Biochemist: The target is the DNA repair protein RecO from Erysipelothrix, possibly just one domain: MNNSDEGFVISTTPYREHDCMVHFLGKEYGLIRFVLPGYYKPKSKQGSLGLEFSQVRYRFNFQENRLNRILNGELIEGYLHQRTDLEWLMMMSLASEITVRTYDPSAHFYFYDHIALLFSSNNLMKAMIEFIVGIIKHQGFTPDISGCVVCGSQHINTFSIERGGYLCTMHSPAYVKDSKELLLAMKGLFIGAEIDAFLETIELTPVLERLVKYLEYHGDYRFNSWKLISGM

The starting binder is a nanobody, numbered sequentially rather than by an antibody scheme: EVQLVESGGGLVQPGGSLRLSCAASGFTFIRYTMAWFRQAPGKEREFVAESKFLGIANYGASVVGRFTMSRDDSKNTVYLQMNSLRAEDTAVYYCAAALAGAGPDGFLYWGQGTLVTVSS

Structure prediction before any mutation:
Amino acid sequence: MNNSDEGFVISTTPYREHDCMVHFLGKEYGLIRFVLPGYYKPKSKQGSLGLEFSQVRYRFNFQENRLNRILNGELIEGYLHQRTDLEWLMMMSLASEITVRTYDPSAHFYFYDHIALLFSSNNLMKAMIEFIVGIIKHQGFTPDISGCVVCGSQHINTFSIERGGYLCTMHSPAYVKDSKELLLAMKGLFIGAEIDAFLETIELTPVLERLVKYLEYHGDYRFNSWKLISGM
Amino acid sequence: EVQLVESGGGLVQPGGSLRLSCAASGFTFIRYTMAWFRQAPGKEREFVAESKFLGIANYGASVVGRFTMSRDDSKNTVYLQMNSLRAEDTAVYYCAAALAGAGPDGFLYWGQGTLVTVSS
Repeated sequence: MNNSDEGFVISTTPYREHDCMVHFLGKEYGLIRFVLPGYYKPKSKQGSLGLEFSQVRYRFNFQENRLNRILNGELIEGYLHQRTDLEWLMMMSLASEITVRTYDPSAHFYFYDHIALLFSSNNLMKAMIEFIVGIIKHQGFTPDISGCVVCGSQHINTFSIERGGYLCTMHSPAYVKDSKELLLAMKGLFIGAEIDAFLETIELTPVLERLVKYLEYHGDYRFNSWKLISGM
Repeated sequence: EVQLVESGGGLVQPGGSLRLSCAASGFTFIRYTMAWFRQAPGKEREFVAESKFLGIANYGASVVGRFTMSRDDSKNTVYLQMNSLRAEDTAVYYCAAALAGAGPDGFLYWGQGTLVTVSS
């Protein structure tokens, strides 16, 4: 029986002498690894099927708990214009690594819908921030933004990664202070308030950095793509 | 005009080492996946190594553990350090460039190649 799915090419890596391994986020089948035979051969007819950060349709014979092989397919959308944008490439690389590392079948549509949004988004930073927030919530690491995690004070000074939430001045490290914008963003993002307009008025890089580091710390991840991006 | 110029090829004994270089010009280097391919006489061109956009390196099965690829974005140059060379590594080595994430059809720019001969 031949199976078919459409979805996103998340990453590719060389496999054996002529092939590649594809991580595919399928609309129906979820995150699946495939072998794409002959990918590196000269004049390969399958070359367009292994374009990272693209939308494709694959045909295959599905076998649970086995490494499946792509029989054929077609490229639906290559995002070729976007690939000239360094920010797009950085965000796609980060989103792909986060997806592979954090994917949970019980949250499949969350991953699928967010990846679809990210690949076509005009506001990459906001889309990435929202993606990471939902992953933090799903993994059970939602920060305490109701008041200082130590004493309950409403006079907030910092958002602590290690303490998993807000700290007041008394319980913050000496001479450490977060901006009001960062603190308001964290609160709005995690209580689910409508803060889209606010997020468009602030610098999002510090918010993204804090969220990536929070997920790394509490989930015991190390995102290689983030390390490379932040060193730029 | 896009140019990829390989250098560093030559004759070397089995077990020896060589370092290949590929100097690139005419495009925005940092956005490209750089790769090395090789073609032995009478054989099809085969993948050797790639350095993706963020410097992530991947290797073909026949060279993993022996070859190391690196890139210097400030000099628009990639390198292939080849150690523990074997007779079957004899080939013309080609440098190639593609936009990040592109497959083999996306390698739009190729160098002229540099010959590596491994013979006692």

Where does it sit?

Structural biologist: Its CDR2 meets a helical, largely hydrophobic patch around RecO's Leu86, Leu89 and Leu228, with CDR1 alongside at Thr84. CDR3 reaches the target's Tyr39, Tyr40, Glu52 and Arg83, while the framework covers Pro14 and Tyr40. All structures and binding outcomes here are computed, not measured.

Biochemist: The starting design is our current lead. Its CDR2 Asn58 rests against target Pro14, and its CDR3 Gly101 forms a backbone-to-backbone hydrogen bond with target Glu52. Do N58K and G101Y together improve binding?

Structural biologist: No, predicted binding is worse. The model cannot place this variant reliably, so its contacts offer no explanation, and neither substitution can be singled out.

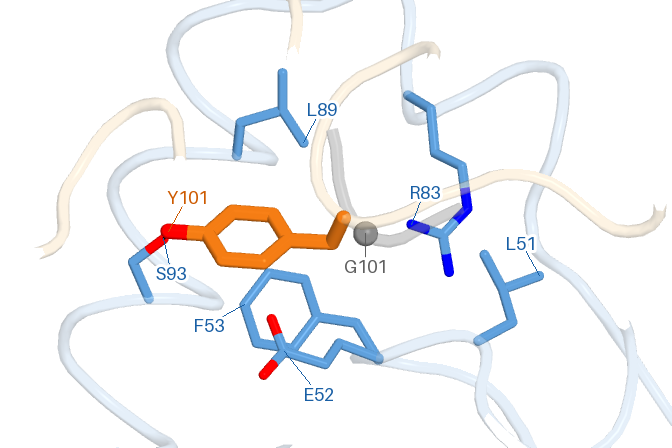
G101Y near target Glu52, Arg83 and Leu89, with the old side chain gray, the new one orange and target residues blue. Here and below, any dashes link polar atoms that lie close in one sampled model; the discussion ignores those that don't recur across predictions.

Biochemist: In CDR3, Gly103 hydrogen-bonds through its backbone to target Tyr39. Would G103S outcompete the current lead?

Structural biologist: Plausibly not; they look evenly matched in the model. Serine makes no lasting contact, which suggests that bond is dispensable. The lead stays.

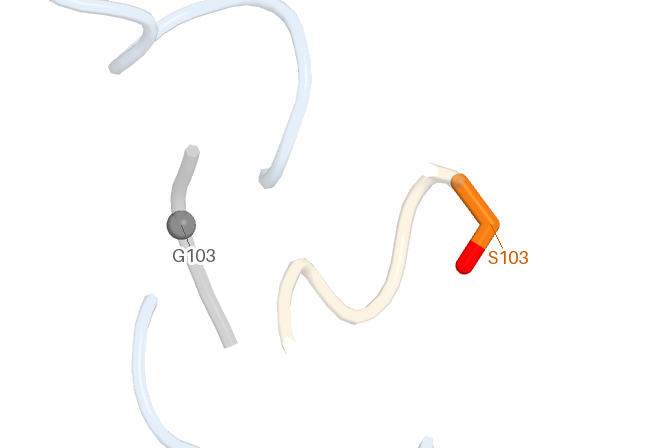
G103S, with the old binder overlaid on the new pose and no target residue close enough to draw.

Biochemist: G101D replaces the glycine bonded to target Glu52. True or false: the binder no longer binds as well.

Structural biologist: True, it is predicted to bind far less well. No trustworthy pose emerges, though a carboxylate beside the acidic Glu52 could well be repelled.

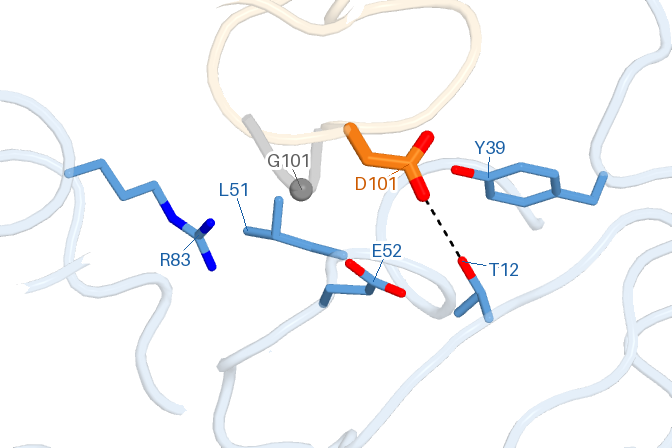
G101D near target Tyr39, Glu52 and Arg83.

Biochemist: Does G101F, at that same glycine, improve binding?

Structural biologist: No, it's predicted to be roughly neutral. The ring lies against target Glu52, Phe53 and Leu89, and its backbone bonds to Arg83. However, the Glu52 bond goes, as do the binder's Ala100 bond to Arg83, Gly103 bond to Tyr39 and Pro104 contact with Tyr40. Gains and losses probably cancel, and glycine stays.

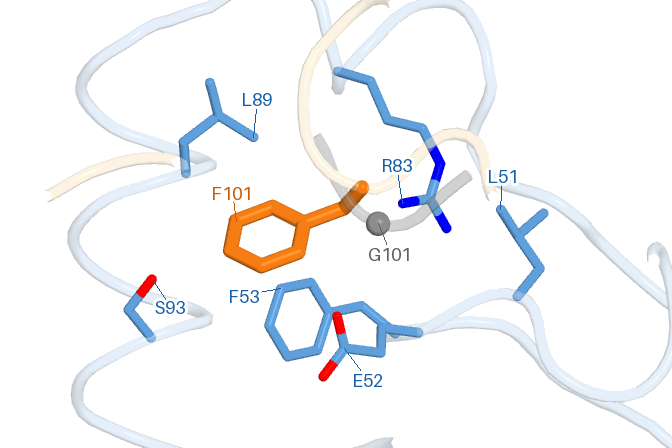
G101F among target Glu52, Phe53, Arg83 and Leu89.

Biochemist: CDR3's Pro104 leans on target Tyr39 and Tyr40. Would P104G outcompete the current lead?

Structural biologist: Yes, the model suggests it would, and it becomes the current lead. Glycine only grazes the tyrosines, but the binder's Asp105 gains a hydrogen bond to the backbone of target Gly47. Removing proline's rigid ring probably lets the loop settle differently.

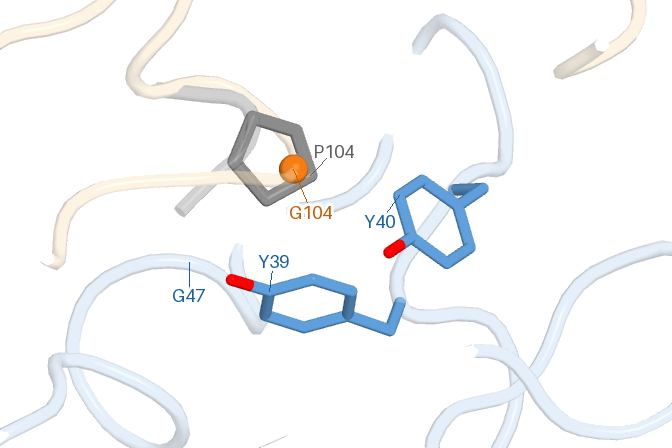
P104G beside target Tyr39, Tyr40 and Gly47.

Biochemist: In CDR3, Leu99 contacts target Arg83, and Gly103 bonds to Tyr39. True or false: with L99F and G103L, the binder no longer binds as well.

Structural biologist: True, modelled binding is weaker. Phe99 keeps the Arg83 contact, the binder's Ala100 joins it, and Leu103 meets both target tyrosines. But Gly101 loses its bond to target Glu52, and Asp105 its bond to Gly47. The added bulk may displace the loop.

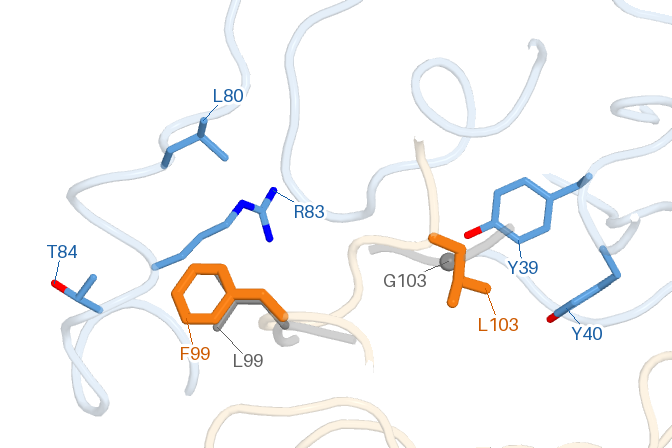
G103L and L99F near target Tyr39, Tyr40 and Arg83.

Biochemist: CDR2's Leu54 sits against target Ser225 and Leu228, while Gly104 skims the tyrosines. Do L54I and G104S improve binding?

Structural biologist: No, the pair is predicted to weaken it. Ile54 keeps the same partners, and the binder's Ile30 gains target Leu86 and Met232. Ser104 bonds to Tyr39's backbone and touches Tyr40, but the binder's Gly103 and Asp105 lose their bonds to Tyr39 and Gly47. I suspect the serine, though it isn't isolated.

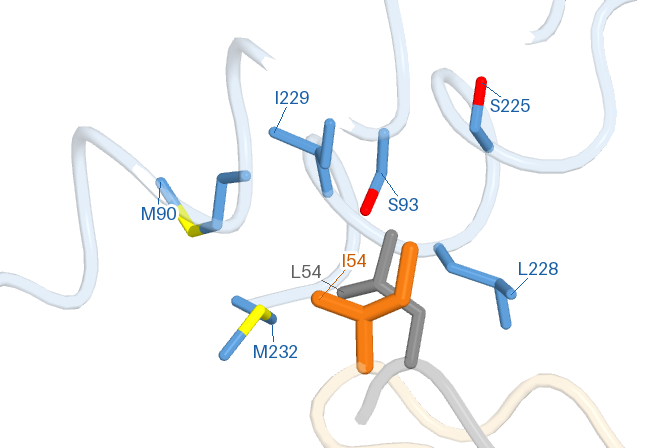
L54I beside target Ser225, Leu228 and Ile229.

Biochemist: Would G101N with G104L, replacing the glycines at target Glu52 and the tyrosines, outcompete the current lead?

Structural biologist: No, it would be expected to lose. Asn101's backbone bonds to Tyr39 instead, and Leu104 reaches target Tyr40, Lys41 and Pro42. The binder's Ala100 lets go of Arg83 and Leu89, and Asp105 of Gly47. The new contacts apparently fail to pay for the rearrangement.

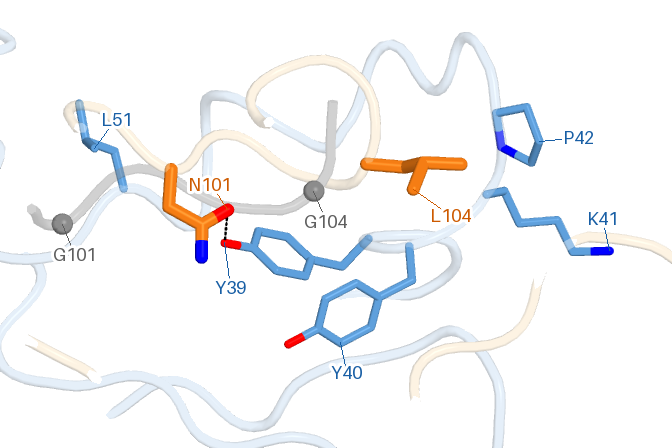
G101N and G104L near target Tyr39, Tyr40, Lys41 and Pro42, with the old binder overlaid on the new pose.

Biochemist: CDR3's Ala102 just brushes target Tyr39 and Leu51. True or false: with A102W, the binder no longer binds as well.

Structural biologist: True, predicted binding drops. Tryptophan finds target Leu51 and Leu80, suitable hydrophobic partners, but Asp105 loses its bond to Gly47, which may cost more.

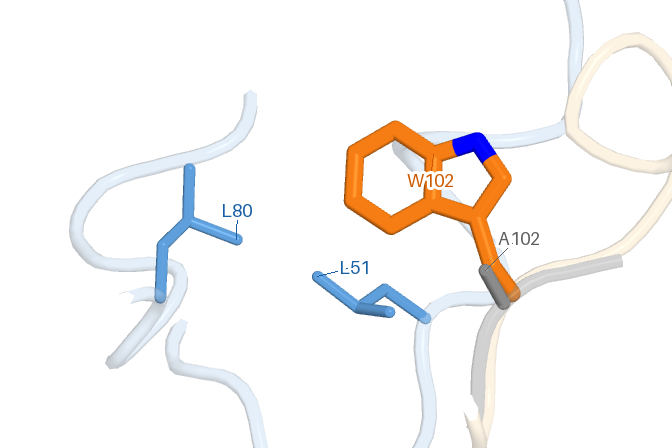
A102W beside target Leu51 and Leu80.

Biochemist: Take that lightly touching Ala102 again, plus CDR3's Leu108, which has no consistent target contact. Do A102W and L108Q improve binding?

Structural biologist: No, they're roughly neutral in the prediction, so the lead stays. Trp102 touches target Ser48, Leu51 and Leu80, and the Asp105 bond survives. Gln108 makes no stable contact, so its apparent help over tryptophan alone is presumably indirect.

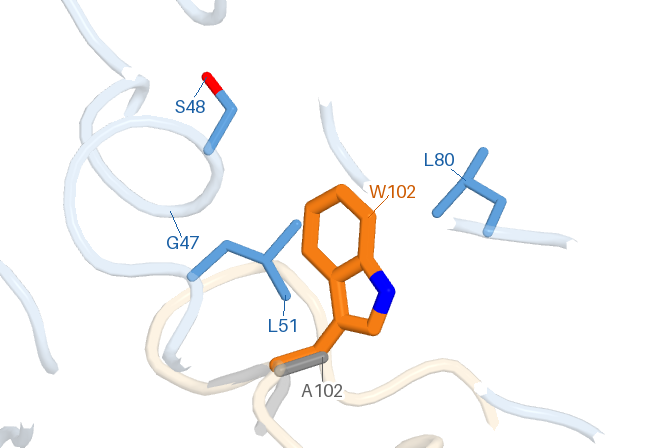
A102W near target Gly47, Ser48, Leu51 and Leu80.

Biochemist: N58F and G101H replace the binder residues at target Pro14 and Glu52. Would that variant outcompete the current lead?

Structural biologist: No, the model has it losing. Phe58 covers target Thr13 and Pro14, but His101 finds no regular partner. The binder's Leu99, Ala100 and Asp105 lose contacts with Arg83, Leu89 and Gly47, respectively. A disturbed CDR3 seems likely, though the substitutions aren't separated.

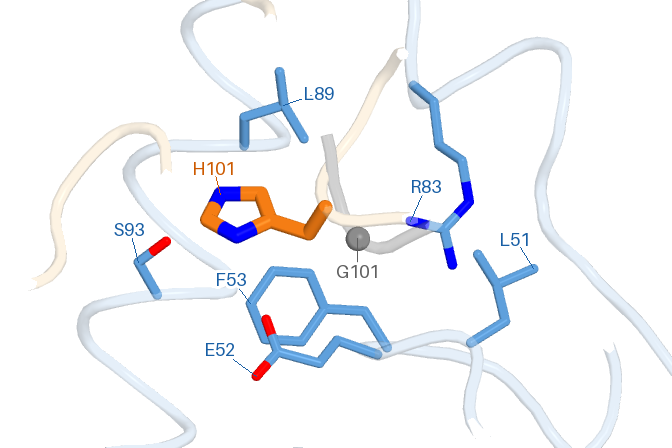
G101H near target Glu52, Arg83 and Leu89.

Biochemist: CDR1's Arg31 bonds to target Thr84's backbone and touches Thr84 and Leu89; Leu54 contacts Ser225 and Leu228. True or false: with R31L and L54I, the binder no longer binds as well.

Structural biologist: False; it's predicted to bind better and becomes the current lead. Leu31 nestles against target Thr84 and Leu86, the binder's Ile30 also reaches Leu86, and Ile54 keeps its partners. Nonpolar side chains may suit this greasy patch better than a charge, but the credit belongs to the pair.

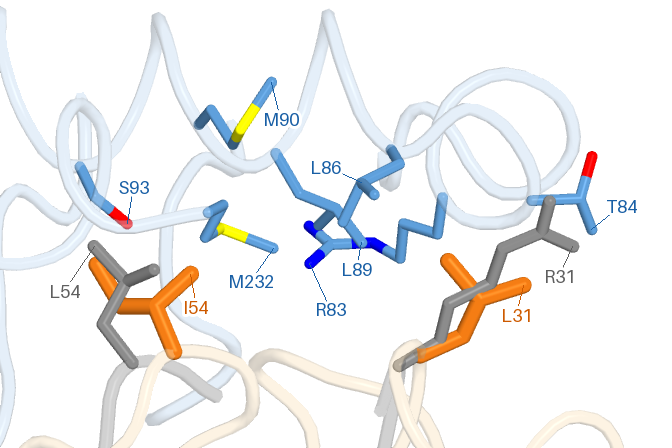
R31L and L54I near target Thr84, Leu86, Leu89 and Met232.

Biochemist: In this lead, Ala102 still grazes target Tyr39 and Leu51, and Leu108 has no fixed partner. Do A102W and L108Q improve binding here?

Structural biologist: Yes, predicted binding improves, and both carry into the current lead. Trp102 lies against target Gly47, Ser48 and Leu51. The binder's Asp105 gains bonds to the backbones of Tyr39 and Ser44, and Lys52 adds one to Thr12. Gln108 still has no regular contact. The pair was neutral earlier, so its benefit seems to depend on the background.

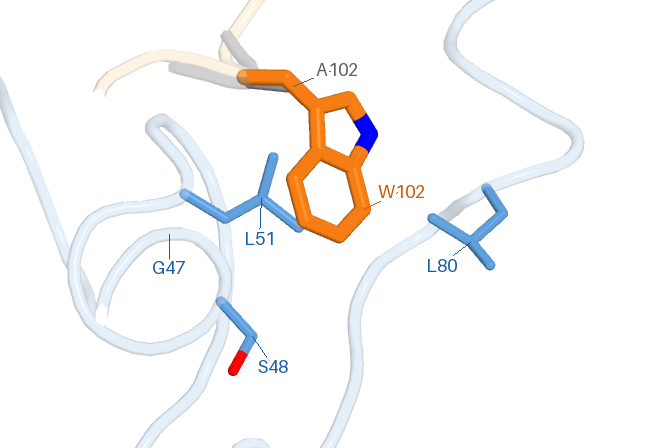
A102W among target Gly47, Ser48, Leu51 and Leu80.

Biochemist: Leu31 contacts target Thr84 and Leu86, and Gly103 now hardly touches Tyr39 and Gly47. Would L31I with G103W outcompete the current lead?

Structural biologist: No, it's predicted to lose badly. Ile31 trades Leu86 for Leu89. Trp103 occupies target Ser48, Leu51, Leu75 and Leu80, while Trp102 loses Gly47 and Ser48, and Lys52 loses a Thr12 bond. The tryptophans may compete for one surface, though L31I could also contribute.

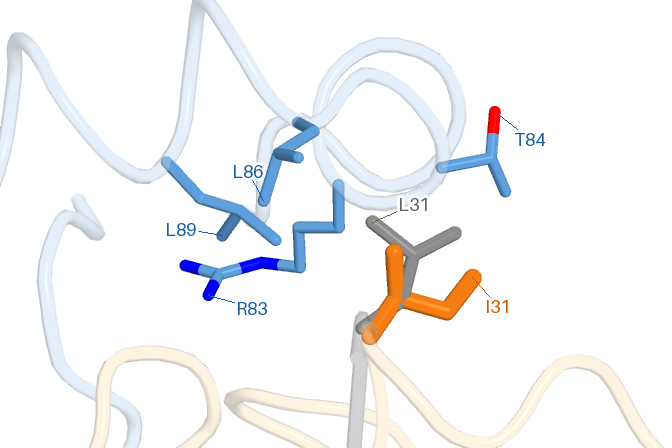
L31I near target Thr84, Leu86 and Leu89.

Biochemist: Ile54 is now tucked among target Ser93, Ser225, Leu228 and Ile229. True or false: with I54R, the binder no longer binds as well.

Structural biologist: True, computed binding is much weaker. Arginine bonds to Leu228's backbone and touches Leu228 and Met232, abandoning the other partners. Asp105 also loses its bonds to the Tyr39 and Ser44 backbones. A long, charged side chain probably cannot fill this largely nonpolar niche.

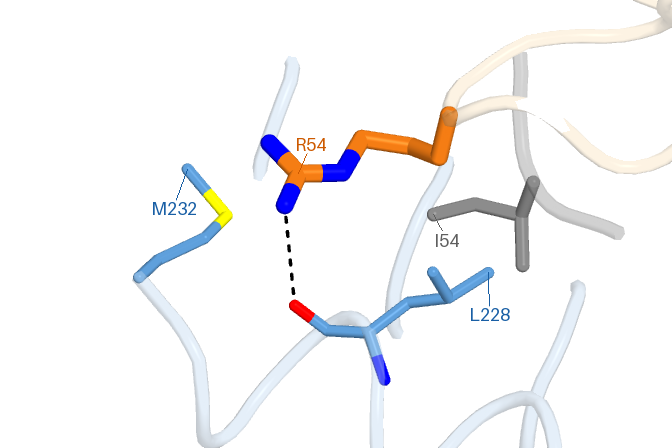
I54R beside target Leu228 and Met232, with the old binder overlaid on the new pose.

Biochemist: In CDR2, Glu50 hydrogen-bonds to target Tyr40, and Gly55 skims Leu228. Do E50D and G55K improve binding?

Structural biologist: No, they make predicted binding far worse, despite a salt bridge from Lys55 to target Glu52. The shorter Asp50 scarcely reaches Tyr40. Losing that bond may matter, or lysine may strain a loop suited to glycine; this variant cannot distinguish them.

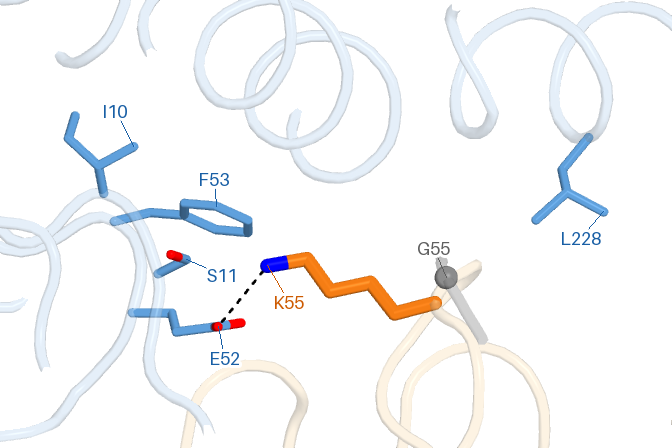
G55K near target Glu52, Phe53 and Leu228.

Biochemist: Which design comes out best overall?

Structural biologist: The one carrying R31L, L54I, A102W, P104G and L108Q. It is predicted to bind far better than the start, with a confidently modelled interface: EVQLVESGGGLVQPGGSLRLSCAASGFTFILYTMAWFRQAPGKEREFVAESKFIGIANYGASVVGRFTMSRDDSKNTVYLQMNSLRAEDTAVYYCAAALAGWGGDGFQYWGQGTLVTVSS

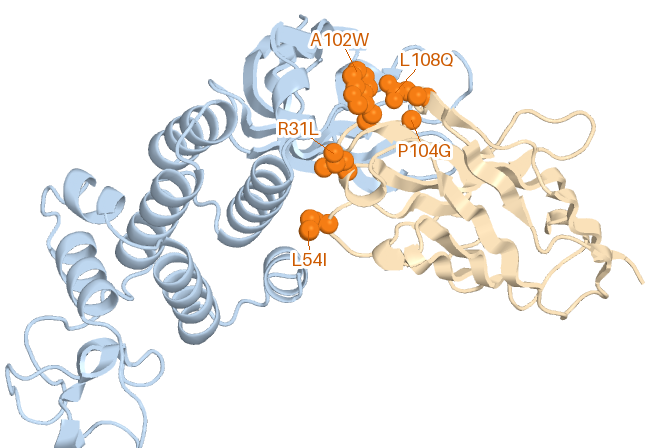
The whole final complex, with the target pale blue, the binder pale orange and side chains that differ from the start as orange spheres.

Biochemist: So what does this target want from a binder?

Structural biologist: The predictions favor hydrophobic side chains at binder positions 30, 31, 53 and 54, covering the target's helices around Leu86, Leu89 and Leu228. The best design also keeps Phe37 and Phe47 against target Tyr40, Glu50 long enough to bond to it, and Lys52 paired with target Glu52 and Thr12.

In CDR3, they favor glycines at 101, 103 and 104, with the backbones of Ala100 and Gly101 bonding to target Arg83 and Glu52. Asp105 anchors the loop to target Tyr39, Ser44, Lys45 and Gly47. Tryptophan at 102 helps only conditionally, alongside Gln108 and with Leu31 and Ile54 in place.

They disfavor arginine at 54, aspartate at 101 and, less certainly, bulk at 103 or a side chain at 104. Extra contacts tend not to pay when they cost CDR3 its hydrogen bonds to the target's backbone.